# Reading a nanobody interface with nucleoside 2-deoxyribosyltransferase

The target, a nucleoside 2-deoxyribosyltransferase from Gammaproteobacteria: MKRIYLAGPEVFLSDAVSIGDQKKKICEAYGFEGIFPLDNILELNEPSPQQNGLKIGRANEELIESCDIVIANMTPFRGASCDVGTAYEMGFGKALGKTVLAYSNNSDLFLKRNLDQLPNAKQVDEQTYVDGIGMTLENFGLIDNLMLDNAVSGPIELENVGVFYDQTDVYRNLRAFIRCLEQLKNDAKAA

The starting nanobody (VHH): EVQLVESGGGVVQPGGSLRLSCAASGSISSFNVWAWYRQAPGKQRELVALITIGSSTDSADSVKGRFTISRVNAKDTVYLQMNSLRPEDTALYYCYMLQIFETGVEEYWGQGTLVTVSS

Structure prediction before any mutation:
Amino acid sequence: MKRIYLAGPEVFLSDAVSIGDQKKKICEAYGFEGIFPLDNILELNEPSPQQNGLKIGRANEELIESCDIVIANMTPFRGASCDVGTAYEMGFGKALGKTVLAYSNNSDLFLKRNLDQLPNAKQVDEQTYVDGIGMTLENFGLIDNLMLDNAVSGPIELENVGVFYDQTDVYRNLRAFIRCLEQLKNDAKAA
Amino acid sequence: EVQLVESGGGVVQPGGSLRLSCAASGSISSFNVWAWYRQAPGKQRELVALITIGSSTDSADSVKGRFTISRVNAKDTVYLQMNSLRPEDTALYYCYMLQIFETGVEEYWGQGTLVTVSS
């Protein structure tokens, strides 16, 4: 049974354990073993909180090494881009030769999300935008930073989840995640 | 609540065939996964075959080329065609289905149907 590391900002939700359990159950129903980072039992008794944080980081790298696949929730988190921890995990998995799949519950292109957050951004020619201090914005028609899009082995699965009263619901939607699992089943069939 | 009822189990000789059926008490066309599991005495329950809503199918290596899962939405029924049966296929066979919601999942299990392969 292939093992899937479930990367994403869900670990920061107040109900993270419940969301992780749901994703693991879905993985199992698809014939995979889902690995959620919070499942790792660690003693966080280091002399400092900094050392505890680094201990968690090393443990997560070991989990990724033990998996065959990384599925990353790239839904923009605390900005226009993917959670930086998730982005690191995608790159780490790719470098180890793991299959990296990803999804986002925001279907806007990276440029649009940056422009939405940068009111002083300007278009300076047909394809070039700059921010309010003159630094260029990526404009390759990609979902996120080109390094993240490049890390993904197949198409990035997209949803456009509306946010009404609970802004954290965008991180919980499972439809694009399920399509990542469908992608894995289709790829295995083609192999 | 959807209930699953398996049928078609029985005693068959090695090399024989059986077809298992799983009838659902309600609509299953919008579910995400339809599957068969089996459990032999003293062993862990194992996946035999599955279909996903994306129409992908998969099966355990031990049954590839011999077992075929199918579903007929109009009948709310899932089938397992078992050919070239072997004594090691002797087990209790369970129908399983998964329905996924935005906020959760629901699993459905049948009670099982016994398949015995013996001379």

Residues are numbered sequentially along each chain, not by an antibody scheme. Every structure and outcome here is a computed prediction, untested by experiment.

The site is mostly helical. Target residues Ile26, Ala29, Tyr30, Leu174 and Ile178 form a largely nonpolar patch, bordered by Gln22, Lys25, Arg175, Glu182, Lys185 and Asn186. The binder's CDR3 reaches Lys25, Ile26 and the stretch around Arg175, its CDR2 faces Tyr30, Glu182 and Lys185, and its CDR1 rests Val33 against Ala29 and Tyr30.

Each trial mutates the working design, meaning the best so far. All mutations are in the binder.

## Trial 1

Q: Would E102D hurt the binder's predicted grip on the target?

A: No, it is predicted to improve it. Glu102 in CDR3 forms a salt bridge with target Arg175. Asp102 keeps that bridge and adds a backbone-to-backbone hydrogen bond with target Leu174. Aspartate is one carbon shorter, which may let the loop sit closer while the charges stay paired. E102D enters the working design.

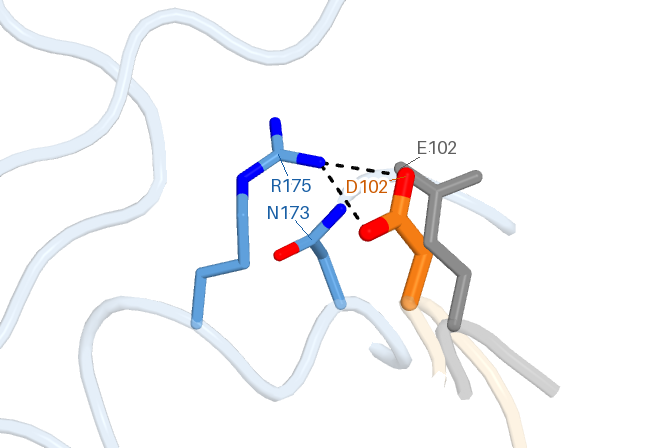
E102D near target Asn173 and Arg175, with the old side chain in gray, the new one in orange and target residues in blue. Only one of the repeated predictions is pictured each time, with dashes for its possible hydrogen bonds; the description keeps to bonds found in a majority of the models.

## Trial 2

Q: N32V, L50I and V105S together would impair predicted recognition of the target. True?

A: True, and severely so in the model. Val32 in CDR1 settles against target Ile178, which Asn32 only brushes. However, Ile50 in CDR2 loses the close fit of Leu50 against target Tyr30 and Lys185, and Ser105 in CDR3 trades contact with target Ile26 for hydrogen bonds to Gln22. Binder Val33 and Leu98 also leave target Ala29. Poorer nonpolar packing is a plausible cause, though no single mutation can be blamed. The working design stands.

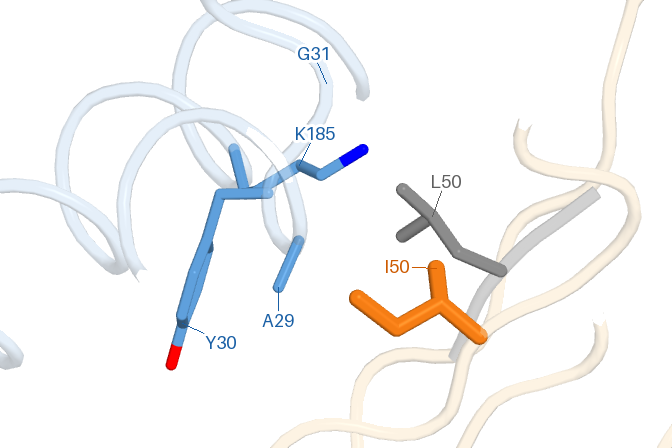
L50I beside target Ala29, Tyr30, Gly31 and Lys185.

## Trial 3

Q: Is I53V bad news for predicted binding?

A: No, the prediction is neutral. Ile53 in CDR2 only grazes target Tyr30 and Glu182, so trimming it probably sacrifices little. Val53 makes a backbone hydrogen bond to Glu182, but this brings no clear benefit, and Ile53 stays.

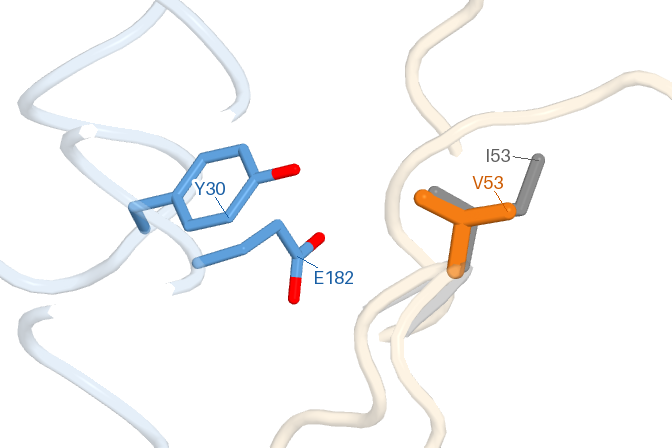
I53V with target Tyr30 and Glu182.

## Trial 4

Q: What is the computed verdict on D58G: tighter, looser or the same binding?

A: Much looser, as modelled. Asp58, on the CDR2 side, forms a salt bridge with target Lys185, whereas Gly58 makes no lasting contact. The lost charge pair is the likely cause, although glycine may also make the backbone more flexible. Asp58 is retained.

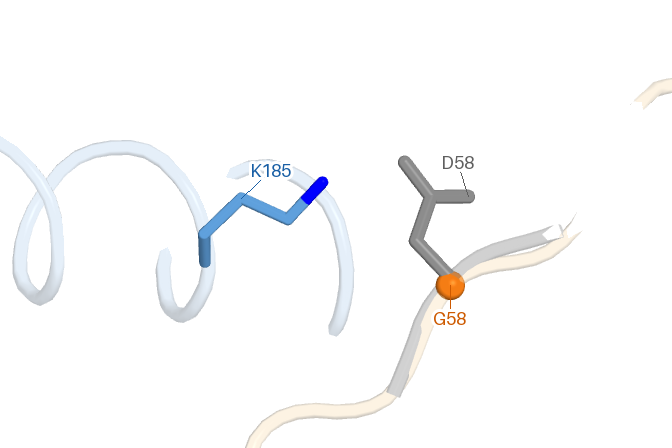
D58G and target Lys185.

## Trial 5

Q: In which direction, if any, do I53F, S55Q and S56T move predicted binding?

A: The prediction shows no real movement. In CDR2, the larger Phe53 lies against target Ile178 and Glu182, while Gln55 gives up the faint contact of Ser55 with target Lys189. Thr56 keeps a hydroxyl and, like serine, touches target Lys185 and hydrogen-bonds to Asn186. Elsewhere, CDR3 gains contact with target Gln22 and Lys25, but binder Gly54 loses its backbone bond to Glu182. Gains and losses may cancel, and none of these mutations is kept.

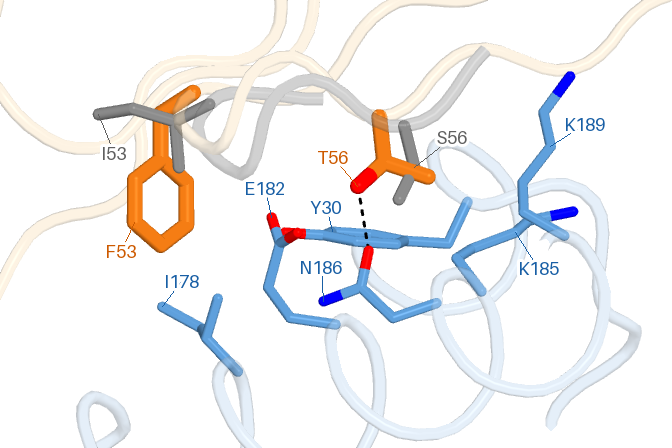
S56T and I53F among target Tyr30, Ile178, Glu182, Lys185, Asn186 and Lys189.

## Trial 6

Q: Is the V105I variant predicted to bind more strongly or more weakly than the working design?

A: More strongly, by this prediction. Val105 in CDR3 rests on target Ile26, and Ile105 covers Lys25 as well. Lysine has a hydrocarbon stem beneath its charged tip, and the extra carbon of isoleucine probably helps bury it. This fits the poor showing of the Ser105 combination in trial 2. V105I joins E102D in the working design.

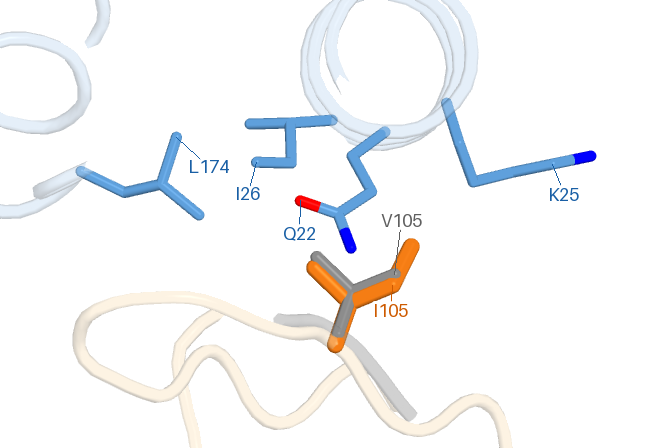
V105I beside target Gln22, Lys25, Ile26 and Leu174.

## Trial 7

Q: Would G54S, I100P and G104N together hurt the binder's modelled grip?

A: No, binding is expected to hold steady. In CDR2, Ser54 replaces glycine's backbone bond to target Glu182 with hydrogen bonds to Glu182 and Asn186. In CDR3, Ile100 touches target Ile26, Leu174 and Ile178, but Pro100 keeps only Ile178. Asn104, like glycine, merely skims target Gln22 and Leu174. Binder Leu98 also leaves target Ile26, and binder Glu107 loses its salt bridge to Lys25. The new polar bonds may offset these losses, but the effects cannot be separated. The working design is unchanged.

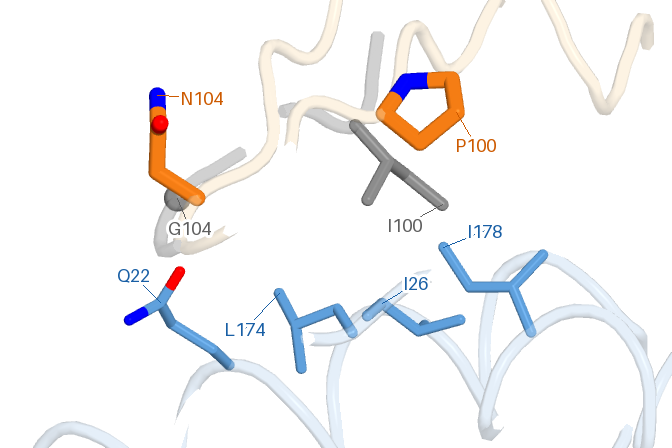
I100P and G104N with target Gln22, Ile26, Leu174 and Ile178.

## Trial 8

Q: F31D would impair modelled recognition of the target. True?

A: Not true; predicted recognition stays about level. Neither Phe31 nor Asp31 in CDR1 makes a lasting target contact here, which may be why so large a chemical change matters so little. Elsewhere, binder Ile53 gains a backbone bond to target Glu182 and Ile105 reaches Gln22, while binder Tyr96 leaves Ala29. The mutation is not adopted in this trial.

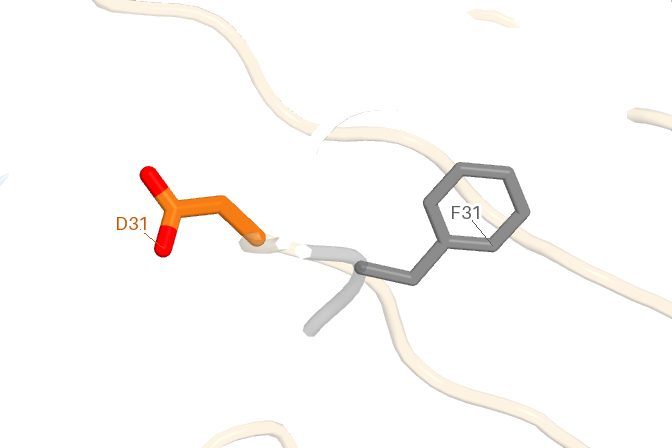
F31D, with no target residue close enough to be drawn.

## Trial 9

Q: Does F101V spell trouble for predicted binding?

A: No, the modelled effect is neutral. Phe101 in CDR3 scarcely meets target Leu174, and Val101 scarcely meets Arg175, so the ring seems to contribute little. Neighbouring contacts shift: binder Ile100 gains target Arg175, for example, while Asp102 loses its backbone bond to Leu174. That bond therefore appears replaceable. Phe101 stays.

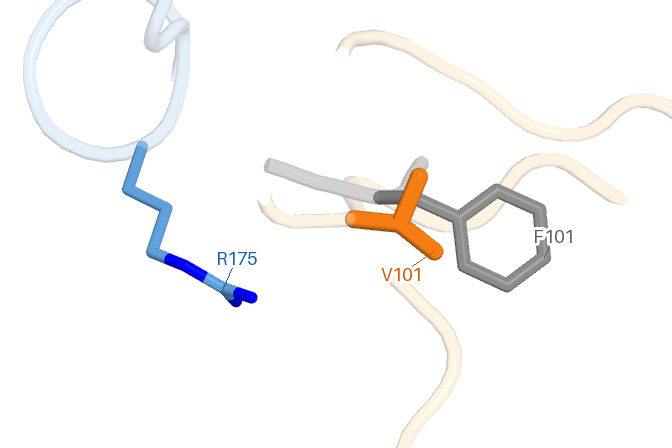
F101V near target Arg175.

## Trial 10

Q: What is the verdict on I100D: tighter, looser or the same predicted binding?

A: Far looser, in the prediction. Asp100 gains a salt bridge with target Arg175 and still touches Ile178, but it gives up the contacts of Ile100 with Ile26 and Leu174. Binder Asp102 also loses its backbone bond to Leu174. Pro100 sheds the same nonpolar contacts in trial 7 without an overall penalty, so the likelier problem is placing a charge against a greasy patch, where it must give up water. Ile100 remains.

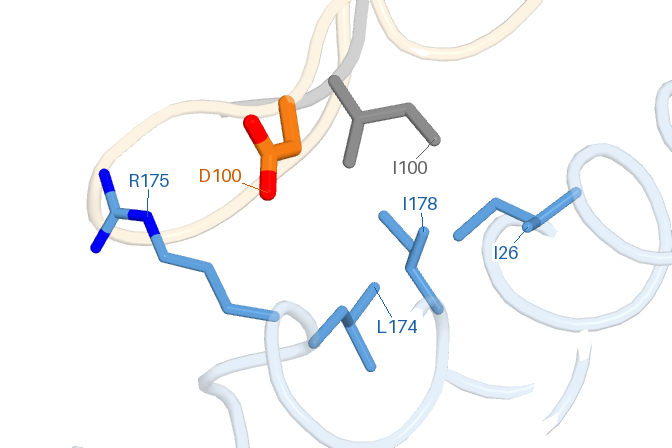
I100D among target Ile26, Leu174, Arg175 and Ile178.

## Trial 11

Q: Which way, if any, does S56H shift computed binding?

A: Neither way, according to the model. Ser56 in CDR2 touches target Lys185 and hydrogen-bonds to Asn186. His56 lies against both without that bond, suggesting that broader surface contact can stand in for the hydroxyl. The working design keeps Ser56.

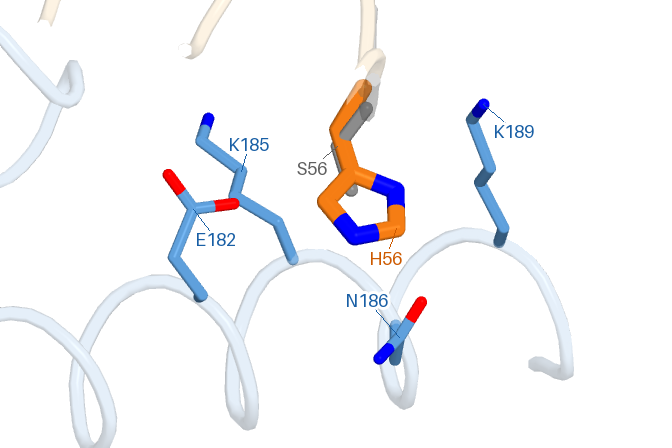
S56H with target Glu182, Lys185, Asn186 and Lys189.

## Trial 12

Q: Is the D102I variant a stronger or weaker predicted binder than the working design?

A: Much weaker, as computed. Ile102 still leans against target Arg175, but it loses both the salt bridge and the backbone bond to Leu174 that Asp102 makes. Since that backbone bond disappears harmlessly in trial 9, the missing negative charge is the more probable cause. Asp102 is kept.

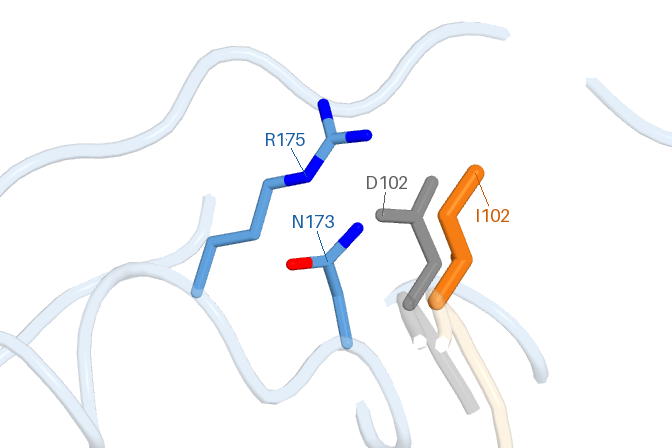
D102I beside target Asn173 and Arg175.

## Trial 13

Q: Would S55V, D58V and E107Y together hurt the predicted grip on the target?

A: Yes, predicted binding falls sharply, and the variant has no reliable placement on the target, so its contacts cannot be read. In the working design, Ser55 only grazes target Lys189, but Asp58 pairs with target Lys185 and Glu107 in CDR3 with Lys25. Removing both acids is a plausible cause, and trial 4 shows that replacing Asp58 alone can be costly. The variant is set aside.

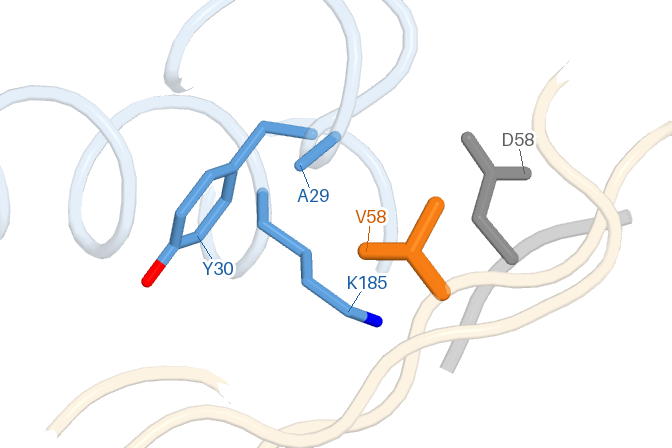
D58V with target Ala29, Tyr30 and Lys185.

## Trial 14

Q: T52M, I100R and E107K together would impair computed recognition. True?

A: True, the predicted loss is large, and the binding arrangement is too uncertain to interpret. Thr52 in CDR2 normally rests on target Tyr30 and hydrogen-bonds to Glu182, using a hydroxyl that methionine lacks. Arg100 would bring positive charge to the nonpolar patch near target Arg175, and Lys107 would face its like charge in target Lys25. Any of these could contribute, and none is carried forward.

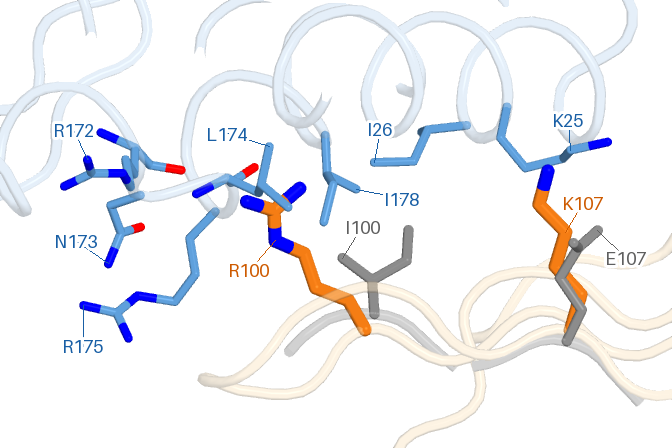
I100R and E107K, laid onto the earlier design's pose, with target Lys25, Ile26, Arg172, Asn173, Leu174, Arg175 and Ile178.

## Trial 15

Q: Are T52Y, G54K and G104L bad news for modelled binding?

A: Yes, predicted binding suffers badly. Tyr52 keeps contact with target Tyr30 and reaches Lys185 and Asn186, but loses threonine's hydrogen bond to Glu182. Lys54 loses glycine's backbone bond to that same residue and finds no stable partner. Leu104 remains peripheral. Binder Ser56 also leaves target Lys185 and Asn186, and new bonds elsewhere do not compensate. Bulky side chains may be displacing CDR2 from Glu182, though the individual effects are unknown. The working design stands.

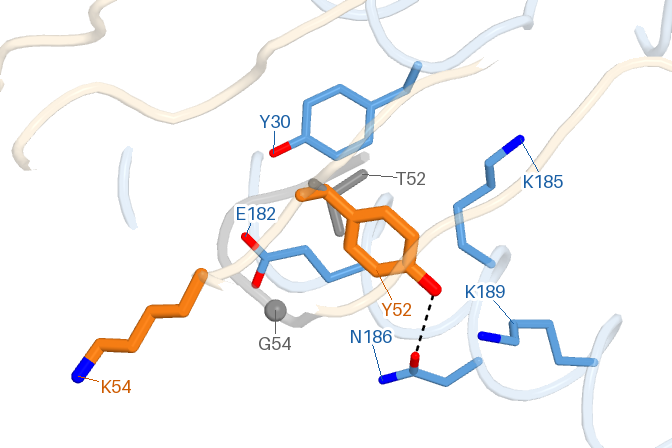
T52Y and G54K near target Tyr30, Glu182, Lys185, Asn186 and Lys189.

## Trial 16

Q: What is the modelled verdict on G54W, I100L and D102G: tighter, looser or the same?

A: Much looser in the prediction, with no trustworthy bound structure. Trp54 puts a large ring where glycine's backbone meets target Glu182, Leu100 reshapes the side chain over the nonpolar patch, and Gly102 removes the acid that pairs with target Arg175. Trial 12 makes the lost acid a reasonable suspect, so this result says little about leucine itself. Nothing is adopted.

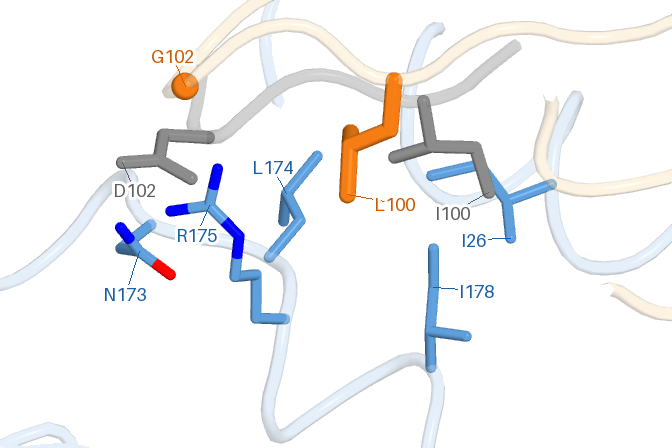
I100L and D102G with target Ile26, Asn173, Leu174, Arg175 and Ile178.

## Trial 17

Q: In which direction, if any, do F31D, S56I and G104S move predicted binding?

A: Upward: predicted binding improves. Asp31 now forms a salt bridge with target Arg175, where Phe31 has no lasting contact. Ile56 exchanges serine's hydrogen bond for a close fit against target Lys185 and Asn186, while Ser104 stays marginal, like glycine. Binder Ile53 gains a backbone bond to target Glu182 and Ile105 reaches Gln22, although Tyr96 leaves Ala29 and Ile100 leaves Leu174. F31D alone is neutral and makes no bridge in trial 8, so the credit belongs to the combination. All three mutations enter the working design.

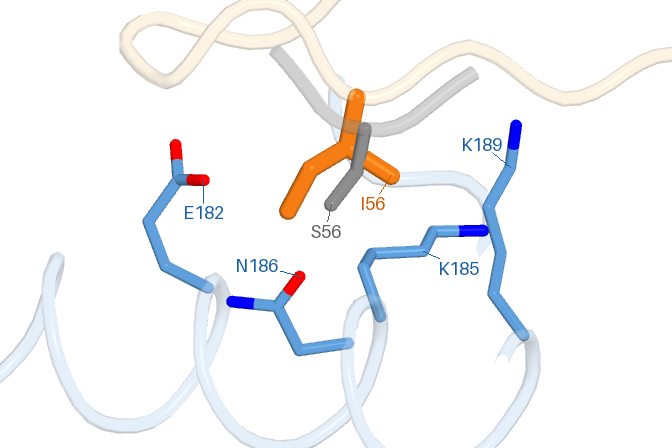
S56I beside target Glu182, Lys185, Asn186 and Lys189.

## The resulting design

The best design overall: EVQLVESGGGVVQPGGSLRLSCAASGSISSDNVWAWYRQAPGKQRELVALITIGSITDSADSVKGRFTISRVNAKDTVYLQMNSLRPEDTALYYCYMLQIFDTSIEEYWGQGTLVTVSS

It carries F31D, S56I, E102D, G104S and V105I. Its predicted binding is far better than that of the starting nanobody, and its interface is modelled with confidence.

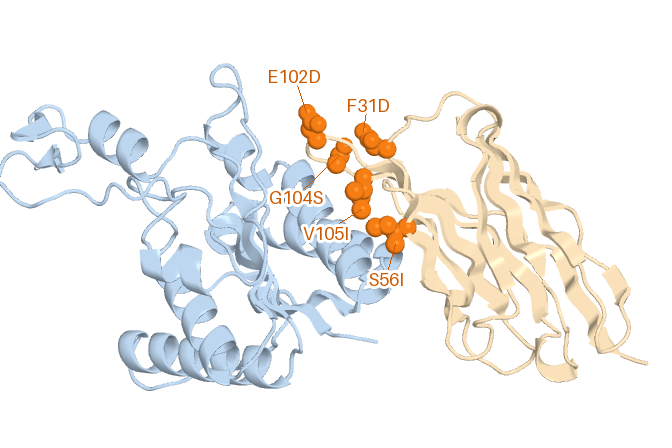
The whole final complex, with the target in pale blue, the binder in pale orange and side chains that differ from the start as orange spheres.

## What this target wants from a binder

The predictions favor a nonpolar centre. Binder Val33 and Leu50 cover the area around target Tyr30, while Leu98, Ile100 and Ile105 gather around Ile26. Isoleucine does better than valine at 105, and position 100 is best left uncharged.

Around that centre, they favor acids facing the target's basic residues. The evidence is clearest for binder Asp58 opposite Lys185 and Asp102 opposite Arg175, where aspartate outperforms glutamate. Binder Glu107 pairs with Lys25, though it is never changed alone, and Asp31 pairs with Arg175 only in combination with other mutations.

Near target Glu182, the predictions favor small binder residues that can hydrogen-bond, such as Thr52 and Gly54 or Ser54. Binder positions 53, 56 and 101 accept more varied side chains. The changes to avoid are removing the acids at 58 or 102 and putting a charge at 100; combinations that crowd 52 and 54 or thin the packing at 50 and 105 also fare poorly in the model.